Nanobody mutants against a YciI family protein from Ohtaekwangia sp.

The target is a YciI family protein from Ohtaekwangia sp., possibly one domain of a longer chain: MFFLYKLIPPRPTFAQDMTDQERTIMQEHIVYWTNLINARTGVLFGPVFDPGGVWGLGILETDSLEAAENICREDPAVKTGLNTFQVMQMHIGQIRA
The starting binder is a nanobody, numbered straight through from its first residue: QVQLVETGGGLVQAGGSLRLSCAASGNILSIIIMGWFRQAPGKQRELVAAIDIAGNTVYADSVKGRFTISRDNTKGSVYLQMNSLKPEDTAVYYCAAQTWDRDLKLNRYWGRGTQVTVSS

Modelled complex:
């Protein structure tokens, strides 16, 4: 099963004006998702440059919505309370090799 | 590694205009956001304006309608057009770049700054 993860910043300018403490948490978030990619649980992740503010995208392959939600709650960006998230089931229509 | 060089600062009378330029060199393909911060004596450095690789812009409330950020994608340059300058805009202006490189590090680089002084 595939899931869309939306990482929601605490403010619209977050990507531009992170404090040093916030940047440290976001570096841990990057490591967390890189490990998910290496384990093949994560399909991709990265920032989306939305006109309303930059937000984080992730795609997960897990056995259930509960499993996807648990992975997202353990993200350092979420676990620390810095960011909130949404998770929704999706279907991959096509992906390149 | 990214290096940033600011130009265009100086002394100007209130109501006047200045254009700041920032040239990036080094690993410029890793830059995802460029912008301008400023720091007045005794104050914290604050975001003035930023532009991302998609062209979206952000402005501090204190400069909206007076300042315009723009980017030259071909040169790795960012510009700040400052109109209707006020004495309160007096500060050192710093160019900043945020990068996400192949080492999976989120880094921010700073220029040395350029002084802007607005006299009454």
């Amino acid at each position: 099963m595939f899931f869309l993860y939306k990482l929601i910043p605490p403010r619209p300018t977050f990507a531009q004006d992170m404090t040093d403490q916030e940047r440290t948490i976001m570096q841990e978030h990057i490591v967390y998702w890189t490990n998910l990619i290496n384990a093949r649980t994560g399909v991709l992740f990265g920032p989306v440059f939305d006109p309303g503010g930059v937000w984080g995208l992730g795609i997960l392959e897990t056995d259930s919505l509960e499993a996807a939600e648990n992975i997202c709650r353990e993200d350092p960006a979420v676990k620390t309370g810095l960011n909130t998230f949404q998770v929704m089931q999706m279907h991959i229509g096509q992906i390149r090799a | 590694q990214v290096q940033l060089v600011e130009t265009g600062g100086g002394l100007v009378q209130a109501g006047g205009s200045l254009r700041l330029s920032c040239a990036a060199s080094g690993n410029i393909l890793s830059i995802i956001i460029m912008g301008w911060f400023r720091q007045a004596p005794g104050k914290q450095r604050e975001l003035v304006a930023a532009i991302d690789i998609a062209g979206n812009t952000v402005y501090a409330d204190s400069v909206k309608g007076r300042f315009t950020i723009s980017r030259d994608n071909t040169k790795g340059s960012v510009y700040l057009q400052m109109n209707s300058l006020k004495p309160e805009d007096t500060a050192v202006y710093y160019c900043a770049a945020q990068t996400w490189d192949r080492d999976l590090k989120l880094n921010r680089y700073w220029g040395r700054g350029t002084q802007v002084t607005v006299s009454s």
Every structure and every binding effect described here is computed; none has been measured.

The first mutant carries three substitutions, Ala50→Trp and Ala54→Lys in CDR2 and Trp100→Arg in CDR3. It is predicted to impair binding severely, so the starting design remains the incumbent. There, Ala50 rests on the target's Gln16, Ala54 only grazes Phe49, and Trp100 covers Ile30, Phe45, Gly46 and Pro47. The model finds no reliable placement for the mutant, so its new contacts are unknown. A likely factor is the loss of Trp100's broad aromatic surface from a largely nonpolar patch, though the three substitutions cannot be separated.

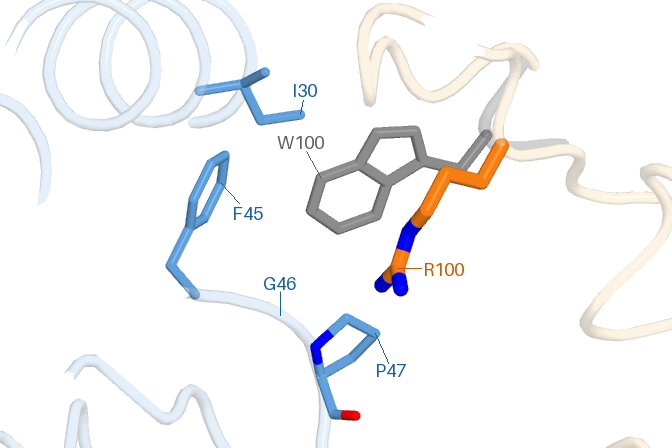
Trp100→Arg laid onto the earlier design's pose, with the old side chain gray, the new one orange and the target's Ile30, Phe45, Gly46 and Pro47 blue. The close-ups each come from a single predicted structure, whose polar contacts are dashed; the discussion ignores those that don't recur across predictions.

The next mutant combines Ile33→Leu in CDR1, Val58→Arg in CDR2 and Asn107→Val in CDR3. Computed binding goes down clearly, and the incumbent stays. Leu33 keeps the contacts Ile33 had with the target's Ala15 and Gln16, and position 107 touches nothing steadily either way. Arg58 still meets Thr13, gives up Gln16, and gains a side-chain hydrogen bond to the backbone of Pro51. Elsewhere, Leu106 gains Ile30, but Leu47 loses Asp17 and Arg108 loses its hydrogen bond to the backbone of Met18. The new bond at Arg58 probably does not repay those losses.

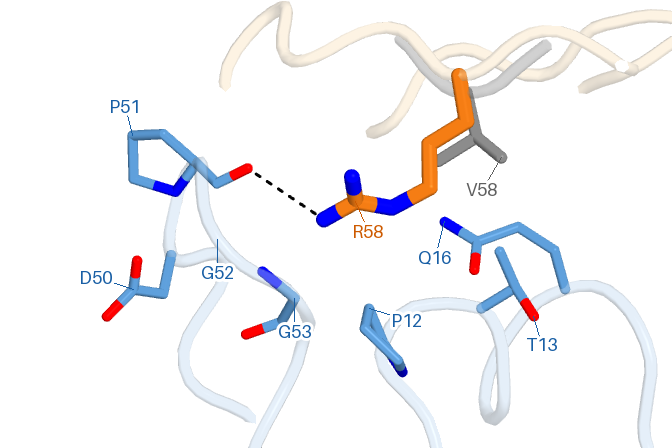
Val58→Arg beside the target's Thr13, Gln16, Asp50 and Pro51.

Ile33→Phe in CDR1 comes together with Ala50→Gly and Asp52→Leu in CDR2 in the following mutant. It is predicted to impair binding by a wide margin and is not carried forward. In the incumbent, Ile33 lies against the target's Ala15 and Gln16, Ala50 against Gln16, and Asp52 against Phe49. No trustworthy pose emerges for the mutant, so the fate of these contacts is open. Gly50 has no side chain to offer Gln16, which may contribute, but the other two changes could matter as much.

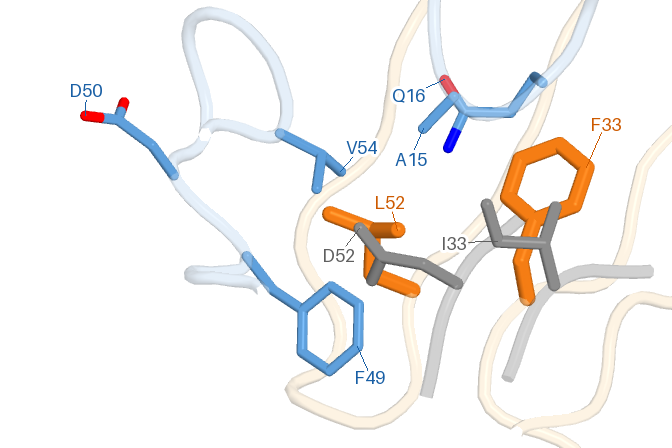
Asp52→Leu and Ile33→Phe near the target's Ala15, Gln16, Phe49, Asp50 and Val54.

Another mutant brings Ala50→Val and Asp52→Phe in CDR2 together with Arg108→Ile in CDR3. Computed binding drops sharply, leaving the incumbent in place. Ala50 and Asp52 have the roles just described, while the side chain of Arg108 hydrogen-bonds to the backbone of the target's Met18, despite sitting near the like-charged Arg23. The mutant's placement is again too uncertain to read contacts from. One plausible cost is that Ile108, being nonpolar, cannot replace Arg108's side-chain hydrogen bond.

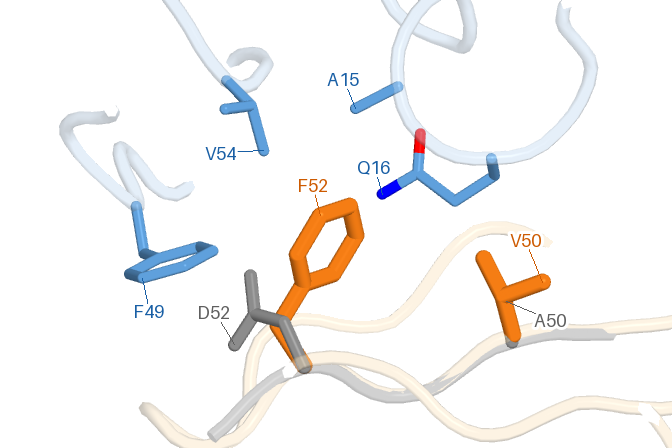
Asp52→Phe and Ala50→Val laid onto the earlier design's pose, with the target's Ala15, Gln16, Phe49 and Val54.

Asn56→Asp in CDR2 and Leu106→Tyr in CDR3 make up the next mutant. It is predicted to impair binding plainly, and neither substitution is kept. Asn56 hydrogen-bonds through its side chain to the backbone of the target's Phe49 and also touches Pro51; Asp56 retains only Pro51. Tyr106 keeps Leu106's contact with Met18 and its backbone hydrogen bond to Gln27, and adds Ile30. Since position 106 loses no listed contact, the missing bond at position 56 is the more visible cost, though not a proven cause.

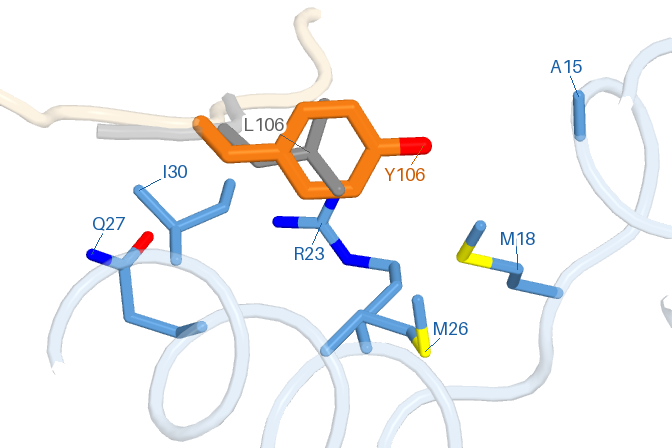
Leu106→Tyr among the target's Ala15, Met18, Arg23, Met26, Gln27 and Ile30.

The mutant with Leu29→Ser in CDR1 and Lys105→Ile in CDR3 is predicted to improve binding clearly. Both substitutions are carried forward and it becomes the incumbent. Position 29 has no steady contact with the target before or after, and position 105 only brushes Gln27 in both versions. The one listed gain is at Leu106, which now also rests on Ile30. That nonpolar contact may help, but the contacts do not show which substitution brings it about.

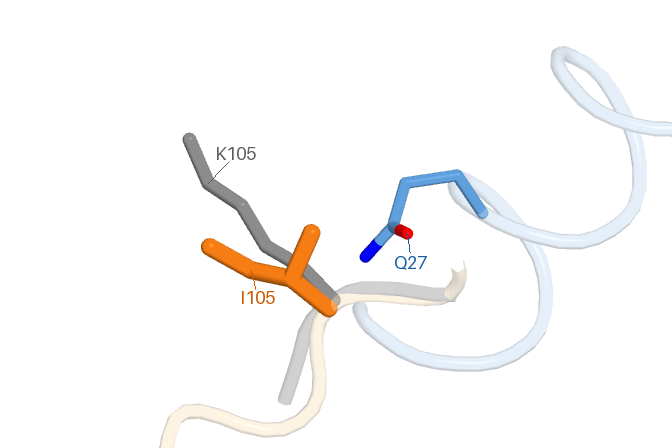
Lys105→Ile beside the target's Gln27.

On this new incumbent, the next mutant has Ile32→Val in CDR1, Asn56→Tyr in CDR2 and Leu104→Lys in CDR3. Computed binding falls steeply, and all three are dropped. Ile32 lies on the target's Phe49, where Asn56 also makes its side-chain bond to the backbone. Leu104 touches Thr34 and hydrogen-bonds to Gln27 through its own backbone. With no dependable pose for the mutant, none of these can be followed further. Lys104 places a full charge where a neutral side chain sat, which may be unwelcome.

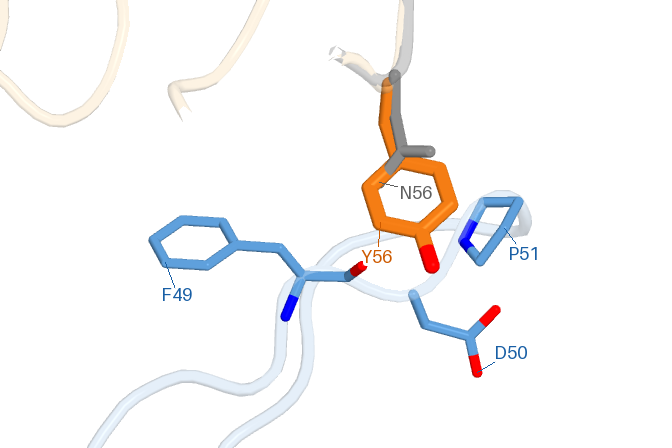
Asn56→Tyr laid onto the earlier design's pose, with the target's Phe49, Asp50 and Pro51.

Asp52→His in CDR2 and Leu106→Ile in CDR3 form the next pair. The mutant is predicted to impair binding heavily, so the incumbent is unchanged. Asp52 sits against the target's Phe49; Leu106 touches Met18, Arg23 and Ile30 while its backbone hydrogen-bonds to Gln27. The model cannot place the mutant reliably. His52 is both bulkier than Asp and without its negative charge, so it may suit the site poorly, but the Leu106 change could be just as costly.

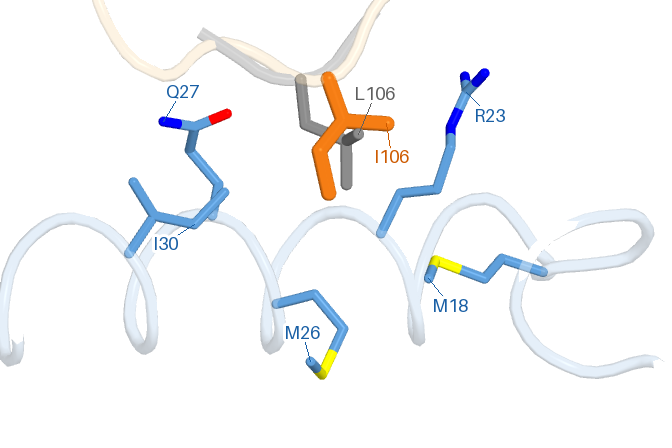
Leu106→Ile near the target's Met18, Arg23, Met26, Gln27 and Ile30.

Next come Ile33→Phe in CDR1, Ala50→Gln in CDR2 and Leu106→Arg in CDR3. Computed binding goes down sharply and the incumbent holds. Phe33 still reaches the target's Ala15 and Gln16, and Gln50 forms a hydrogen bond with Gln16. Arg106, however, loses Met18, Ile30 and the Gln27 bond, and ends up close to the like-charged Arg23. The whole pose shifts: Asn56 bonds to the backbone of Asp50 instead of Phe49, Leu47 leaves Asp17, and Gln98 loses its bond to Ala15's backbone. Ala54 gains Phe49 and Leu104 gains Ile30. Charge repulsion at Arg106 is a plausible contributor.

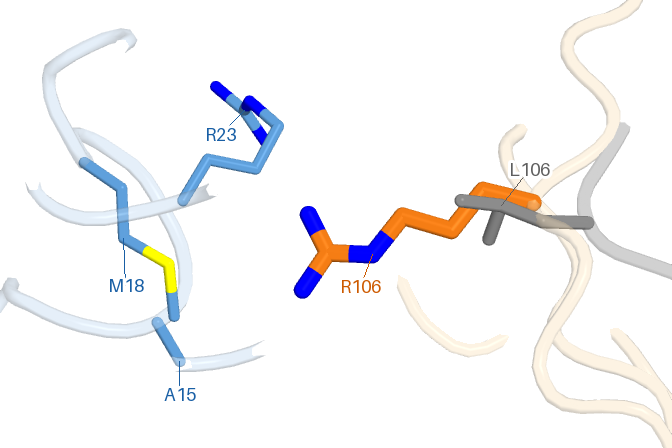
Leu106→Arg with the old binder laid onto the new pose, near the target's Ala15, Met18 and Arg23.

The next mutant has Val58→Thr in CDR2 with Gln98→Leu and Asn107→Asp in CDR3. It is predicted to improve binding clearly, and all three substitutions pass into the new incumbent. Thr58 touches the target's Thr13 and Gln16 only lightly, where Val58 had a firmer contact with Thr13. Leu98 gives up Gln98's side-chain bond to the backbone of Ala15. Asp107, by contrast, forms a salt bridge with Arg23, where Asn107 had no steady contact, and Leu106 gains a backbone hydrogen bond to Arg23. The pairing of opposite charges probably helps, although the substitutions arrive together.

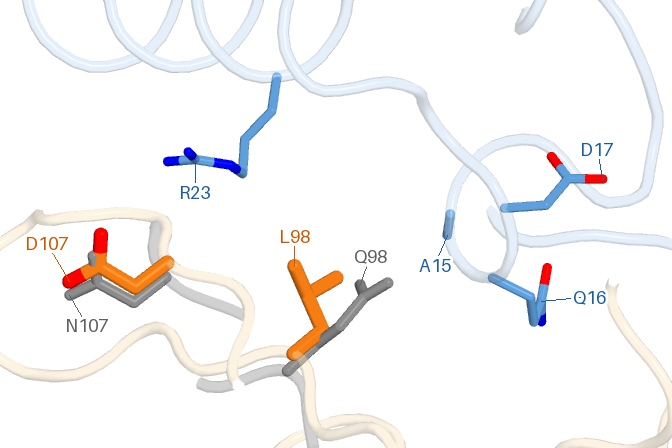
Gln98→Leu and Asn107→Asp near the target's Ala15, Gln16, Asp17 and Arg23.

Ile33→Leu in CDR1 is then tested with Ile105→Phe and Leu106→Arg in CDR3. The mutant is predicted to impair binding strongly, and nothing is carried forward. Leu33 keeps the target's Gln16 but loses Ala15, while Phe105 makes a fuller contact with Gln27. Arg106 retains its backbone bond to Arg23 but loses the one to Gln27, along with its side-chain contacts on Arg23 and Ile30. Leu104 also loses its backbone bond to Gln27, and Leu47 leaves Asp17. A positive side chain beside Arg23 is again a poor match in charge, which may outweigh Phe105's gain.

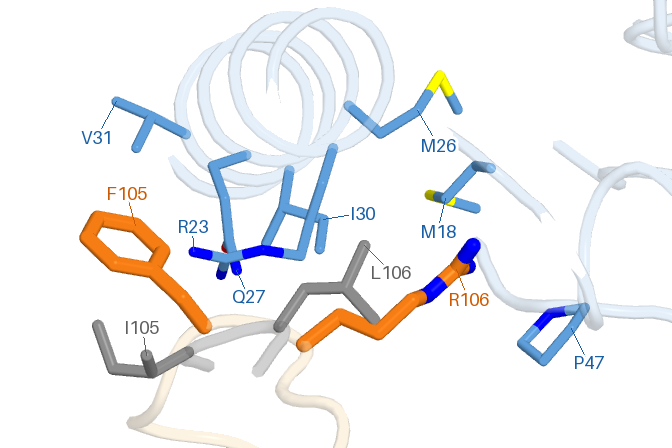
Leu106→Arg and Ile105→Phe among the target's Met18, Arg23, Met26, Gln27, Ile30, Val31 and Pro47.

Two CDR2 substitutions, Ala50→Pro and Asn56→Ser, are paired in the following mutant. Computed binding goes down by a large amount; the incumbent keeps Ala50 and Asn56. Pro50 still lies on the target's Gln16, and Leu47 in the framework even gains Thr13. Ser56, though, loses the side-chain hydrogen bond to Phe49's backbone and hardly reaches Pro51. Serine's shorter side chain may be unable to span the gap, but an effect of proline on the loop cannot be excluded.

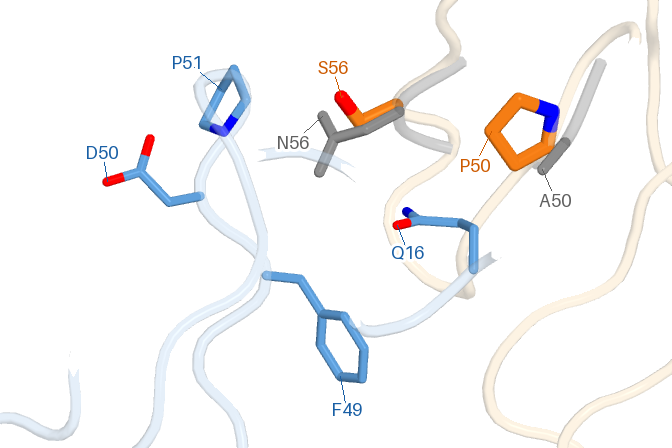
Asn56→Ser and Ala50→Pro near the target's Gln16, Phe49, Asp50 and Pro51.

The mutant with Ile33→Leu in CDR1, Asp52→Glu in CDR2 and Leu104→Ile in CDR3 is predicted to impair binding severely. The incumbent survives again. On contacts alone this is surprising: Leu33 keeps the target's Ala15 and Gln16, Glu52 keeps Phe49 and gains a hydrogen bond with Gln16, and Ile104 keeps Thr34 and its backbone bond to Gln27 while adding Ile30. The listed contacts do not explain the fall. They do show that a longer list is no guarantee of a better prediction.

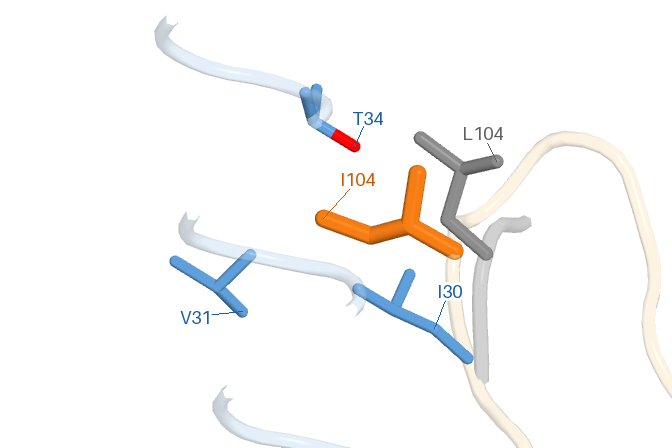
Leu104→Ile beside the target's Ile30, Val31 and Thr34.

Asn56→Tyr and Thr58→Ser in CDR2 join Leu106→Met in CDR3 in the next mutant. Computed binding drops far below that of the incumbent, which stays. Tyr56 spreads over the target's Phe49, Asp50 and Pro51 but loses Asn56's bond to the backbone of Phe49. Ser58 keeps only a light touch on Gln16. Met106 adds Met18 to Arg23 and Ile30 and keeps the backbone bond to Gln27, yet loses the one to Arg23. Extra surface contact apparently does not make up for the lost hydrogen bonds.

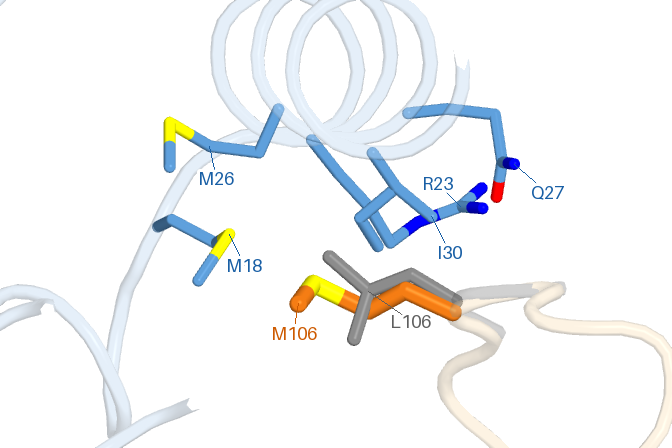
Leu106→Met near the target's Met18, Arg23, Met26, Gln27 and Ile30.

Next, Asp52→Thr in CDR2 is combined with Trp100→Ile and Asp107→Tyr in CDR3. This mutant is predicted to impair binding severely, and the incumbent is retained. Asp52 rests on the target's Phe49, Trp100 covers Ile30, Phe45, Gly46 and Pro47, and Asp107 holds Arg23 in a salt bridge. The mutant has no pose firm enough to compare. Ile100 is nonpolar but offers much less surface than Trp, and Tyr107 lacks the negative charge that pairs with Arg23; either could contribute.

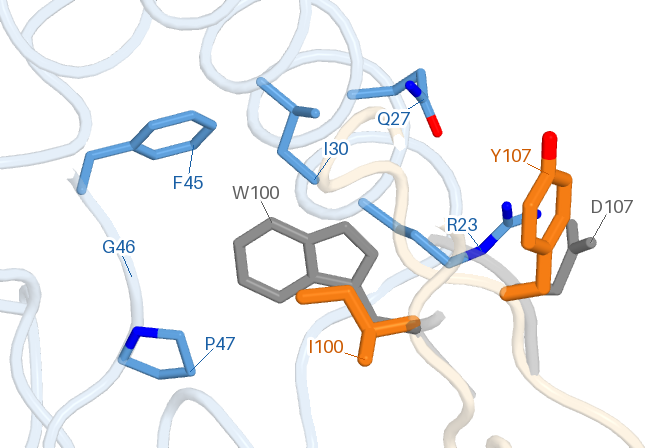
Trp100→Ile and Asp107→Tyr laid onto the earlier design's pose, with the target's Arg23, Gln27, Ile30, Phe45, Gly46 and Pro47.

Three neighboring CDR3 residues change in the next mutant: Asp103→Arg, Leu104→Ala and Ile105→Pro. Computed binding is essentially unchanged, and the incumbent is kept. Position 103 has no steady contact in either version. Ala104 loses the target's Thr34 and the backbone bond to Gln27, but Pro105 now makes a backbone bond to Gln27 and rests on Ile30. Thr58 gains Thr13 and Leu106 gains Met26, while Leu106 leaves Arg23, Trp100 leaves Gly46, and Asp107 loses its salt bridge. Arg108 also comes near Arg23, a like charge. Gains and losses seem to offset each other.

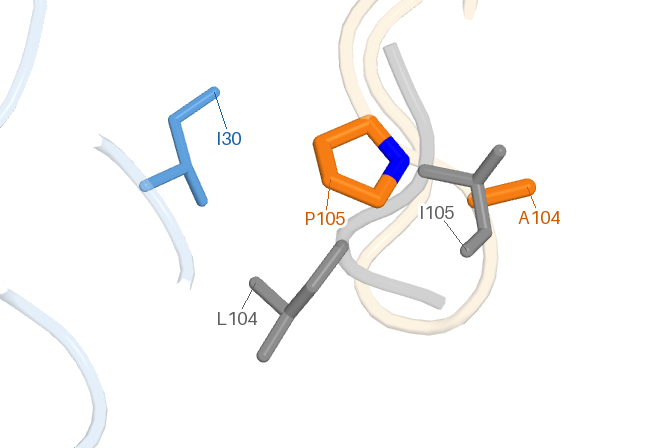
Leu104→Ala and Ile105→Pro with the old binder laid onto the new pose, near the target's Ile30.

Ile53→Val in CDR2 appears next with Leu104→Asn and Asp107→Glu in CDR3. The mutant is predicted to improve binding clearly, and it replaces the incumbent with all three substitutions in place. Val53 stays on the target's Phe49, and Glu107 preserves the salt bridge with Arg23. Asn104 keeps its backbone bond to Gln27, adds a hydrogen bond with Thr34 and touches Ile30. Trp100 loses only Gly46. The polar match between Asn104 and Thr34 is the clearest gain, though its share of the effect is not isolated.

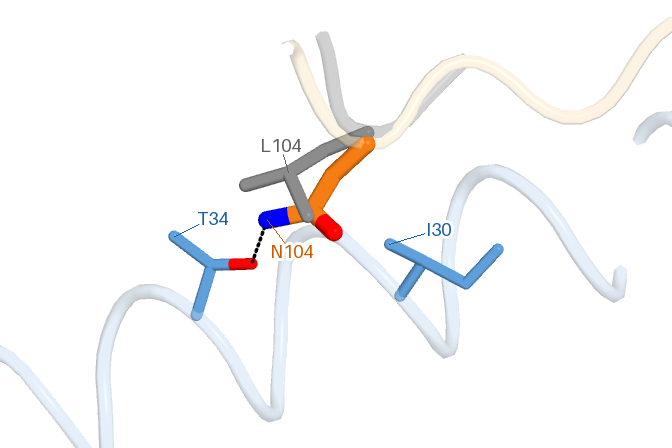
Leu104→Asn beside the target's Ile30 and Thr34.

The next mutant joins Ile32→Phe in CDR1 with Leu98→Ile and Leu106→Val in CDR3. Computed binding goes down sharply, so the incumbent is untouched. Phe32 remains on the target's Phe49, and Ile98 makes only light contacts, as Leu98 did. Val106 keeps Ile30 but loses Arg23 and both backbone bonds, to Arg23 and Gln27. Glu107 loses its salt bridge, and Arg108 its side-chain bond to the backbone of Gln16. Valine is smaller than leucine and may fill this spot less well.

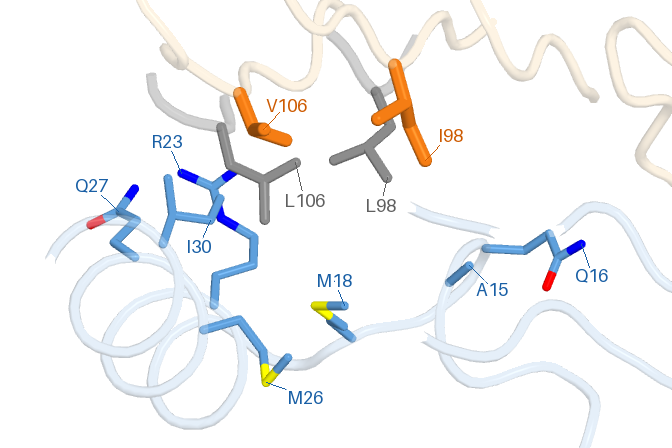
Leu106→Val and Leu98→Ile near the target's Ala15, Gln16, Met18, Arg23, Met26, Gln27 and Ile30.

Val53→Ile in CDR2 is combined with Trp100→Ile and Leu106→Phe in CDR3. The mutant is predicted to impair binding strongly, and the incumbent stands. Ile53 still rests on the target's Phe49. Phe106 touches Met18, Arg23, Met26 and Ile30 and keeps the backbone bond to Gln27, but loses the one to Arg23. Ile100 has no steady contact at all, whereas Trp100 covered Ile30, Phe45 and Pro47. The smaller, non-aromatic side chain probably leaves that patch exposed.

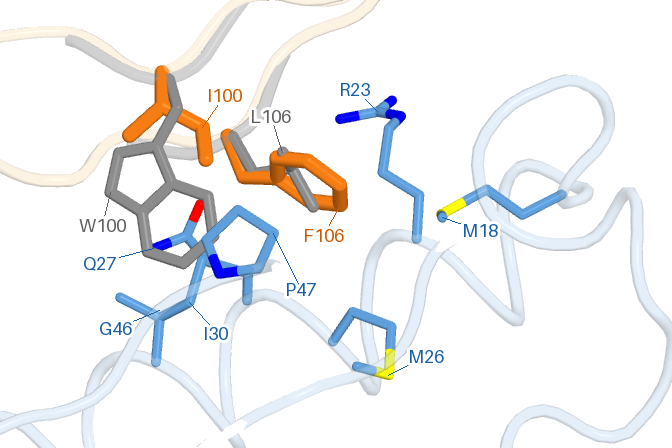
Leu106→Phe and Trp100→Ile near the target's Met18, Arg23, Met26, Gln27, Ile30, Gly46 and Pro47.

The best design overall is therefore the mutant that introduced Val53, Asn104 and Glu107, on top of the earlier Ser29, Thr58, Leu98 and Ile105. It is predicted to bind far better than the starting nanobody. Its sequence is: QVQLVETGGGLVQAGGSLRLSCAASGNISSIIIMGWFRQAPGKQRELVAAIDVAGNTTYADSVKGRFTISRDNTKGSVYLQMNSLKPEDTAVYYCAALTWDRDNILERYWGRGTQVTVSS

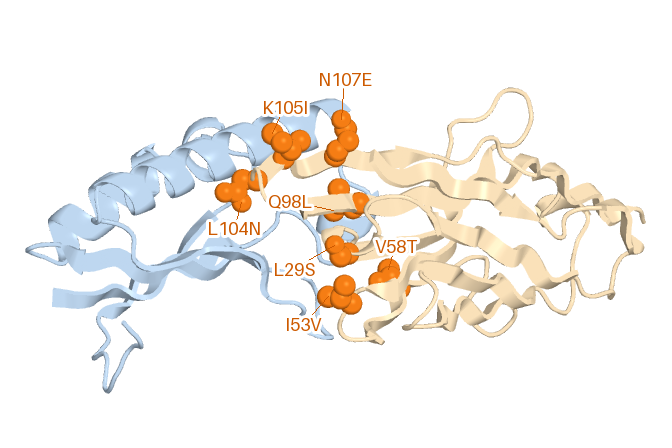
The whole final complex, with the target pale blue, the binder pale orange and the side chains that differ from the start shown as orange spheres.

For this target, the predictions favor a broad aromatic side chain at position 100, where Trp covers the target's Ile30, Phe45 and Pro47; Arg and Ile both appear only in mutants that fare much worse. At position 106 they favor Leu, which combines contacts on Arg23 and Ile30 with backbone hydrogen bonds to Arg23 and Gln27. Every replacement there, whether larger, smaller or charged, comes in a mutant predicted to be weaker, and Arg also brings a like charge close to Arg23. An acid at position 107 suits Arg23, and both Asp and Glu form the salt bridge. At position 104, neutral, polar Asn appears in the best design, while Lys and Ile occur in much weaker mutants and Ala in one that breaks even.

In CDR2, Asn56 deserves protection: Asp, Ser and Tyr all accompany predicted losses, and wherever the pose can be read, the bond to Phe49's backbone is gone. Small Ala50 against Gln16 and acidic Asp52 against Phe49 also look worth keeping, since no replacement at either position appears in a successful mutant. Ile33, against Ala15 and Gln16, shows the same pattern. These lessons keep some doubt, because no substitution was tested alone. The safer course is to avoid positive charge facing Arg23, to preserve the aromatic cover at position 100, and not to trade established hydrogen bonds for extra surface contact.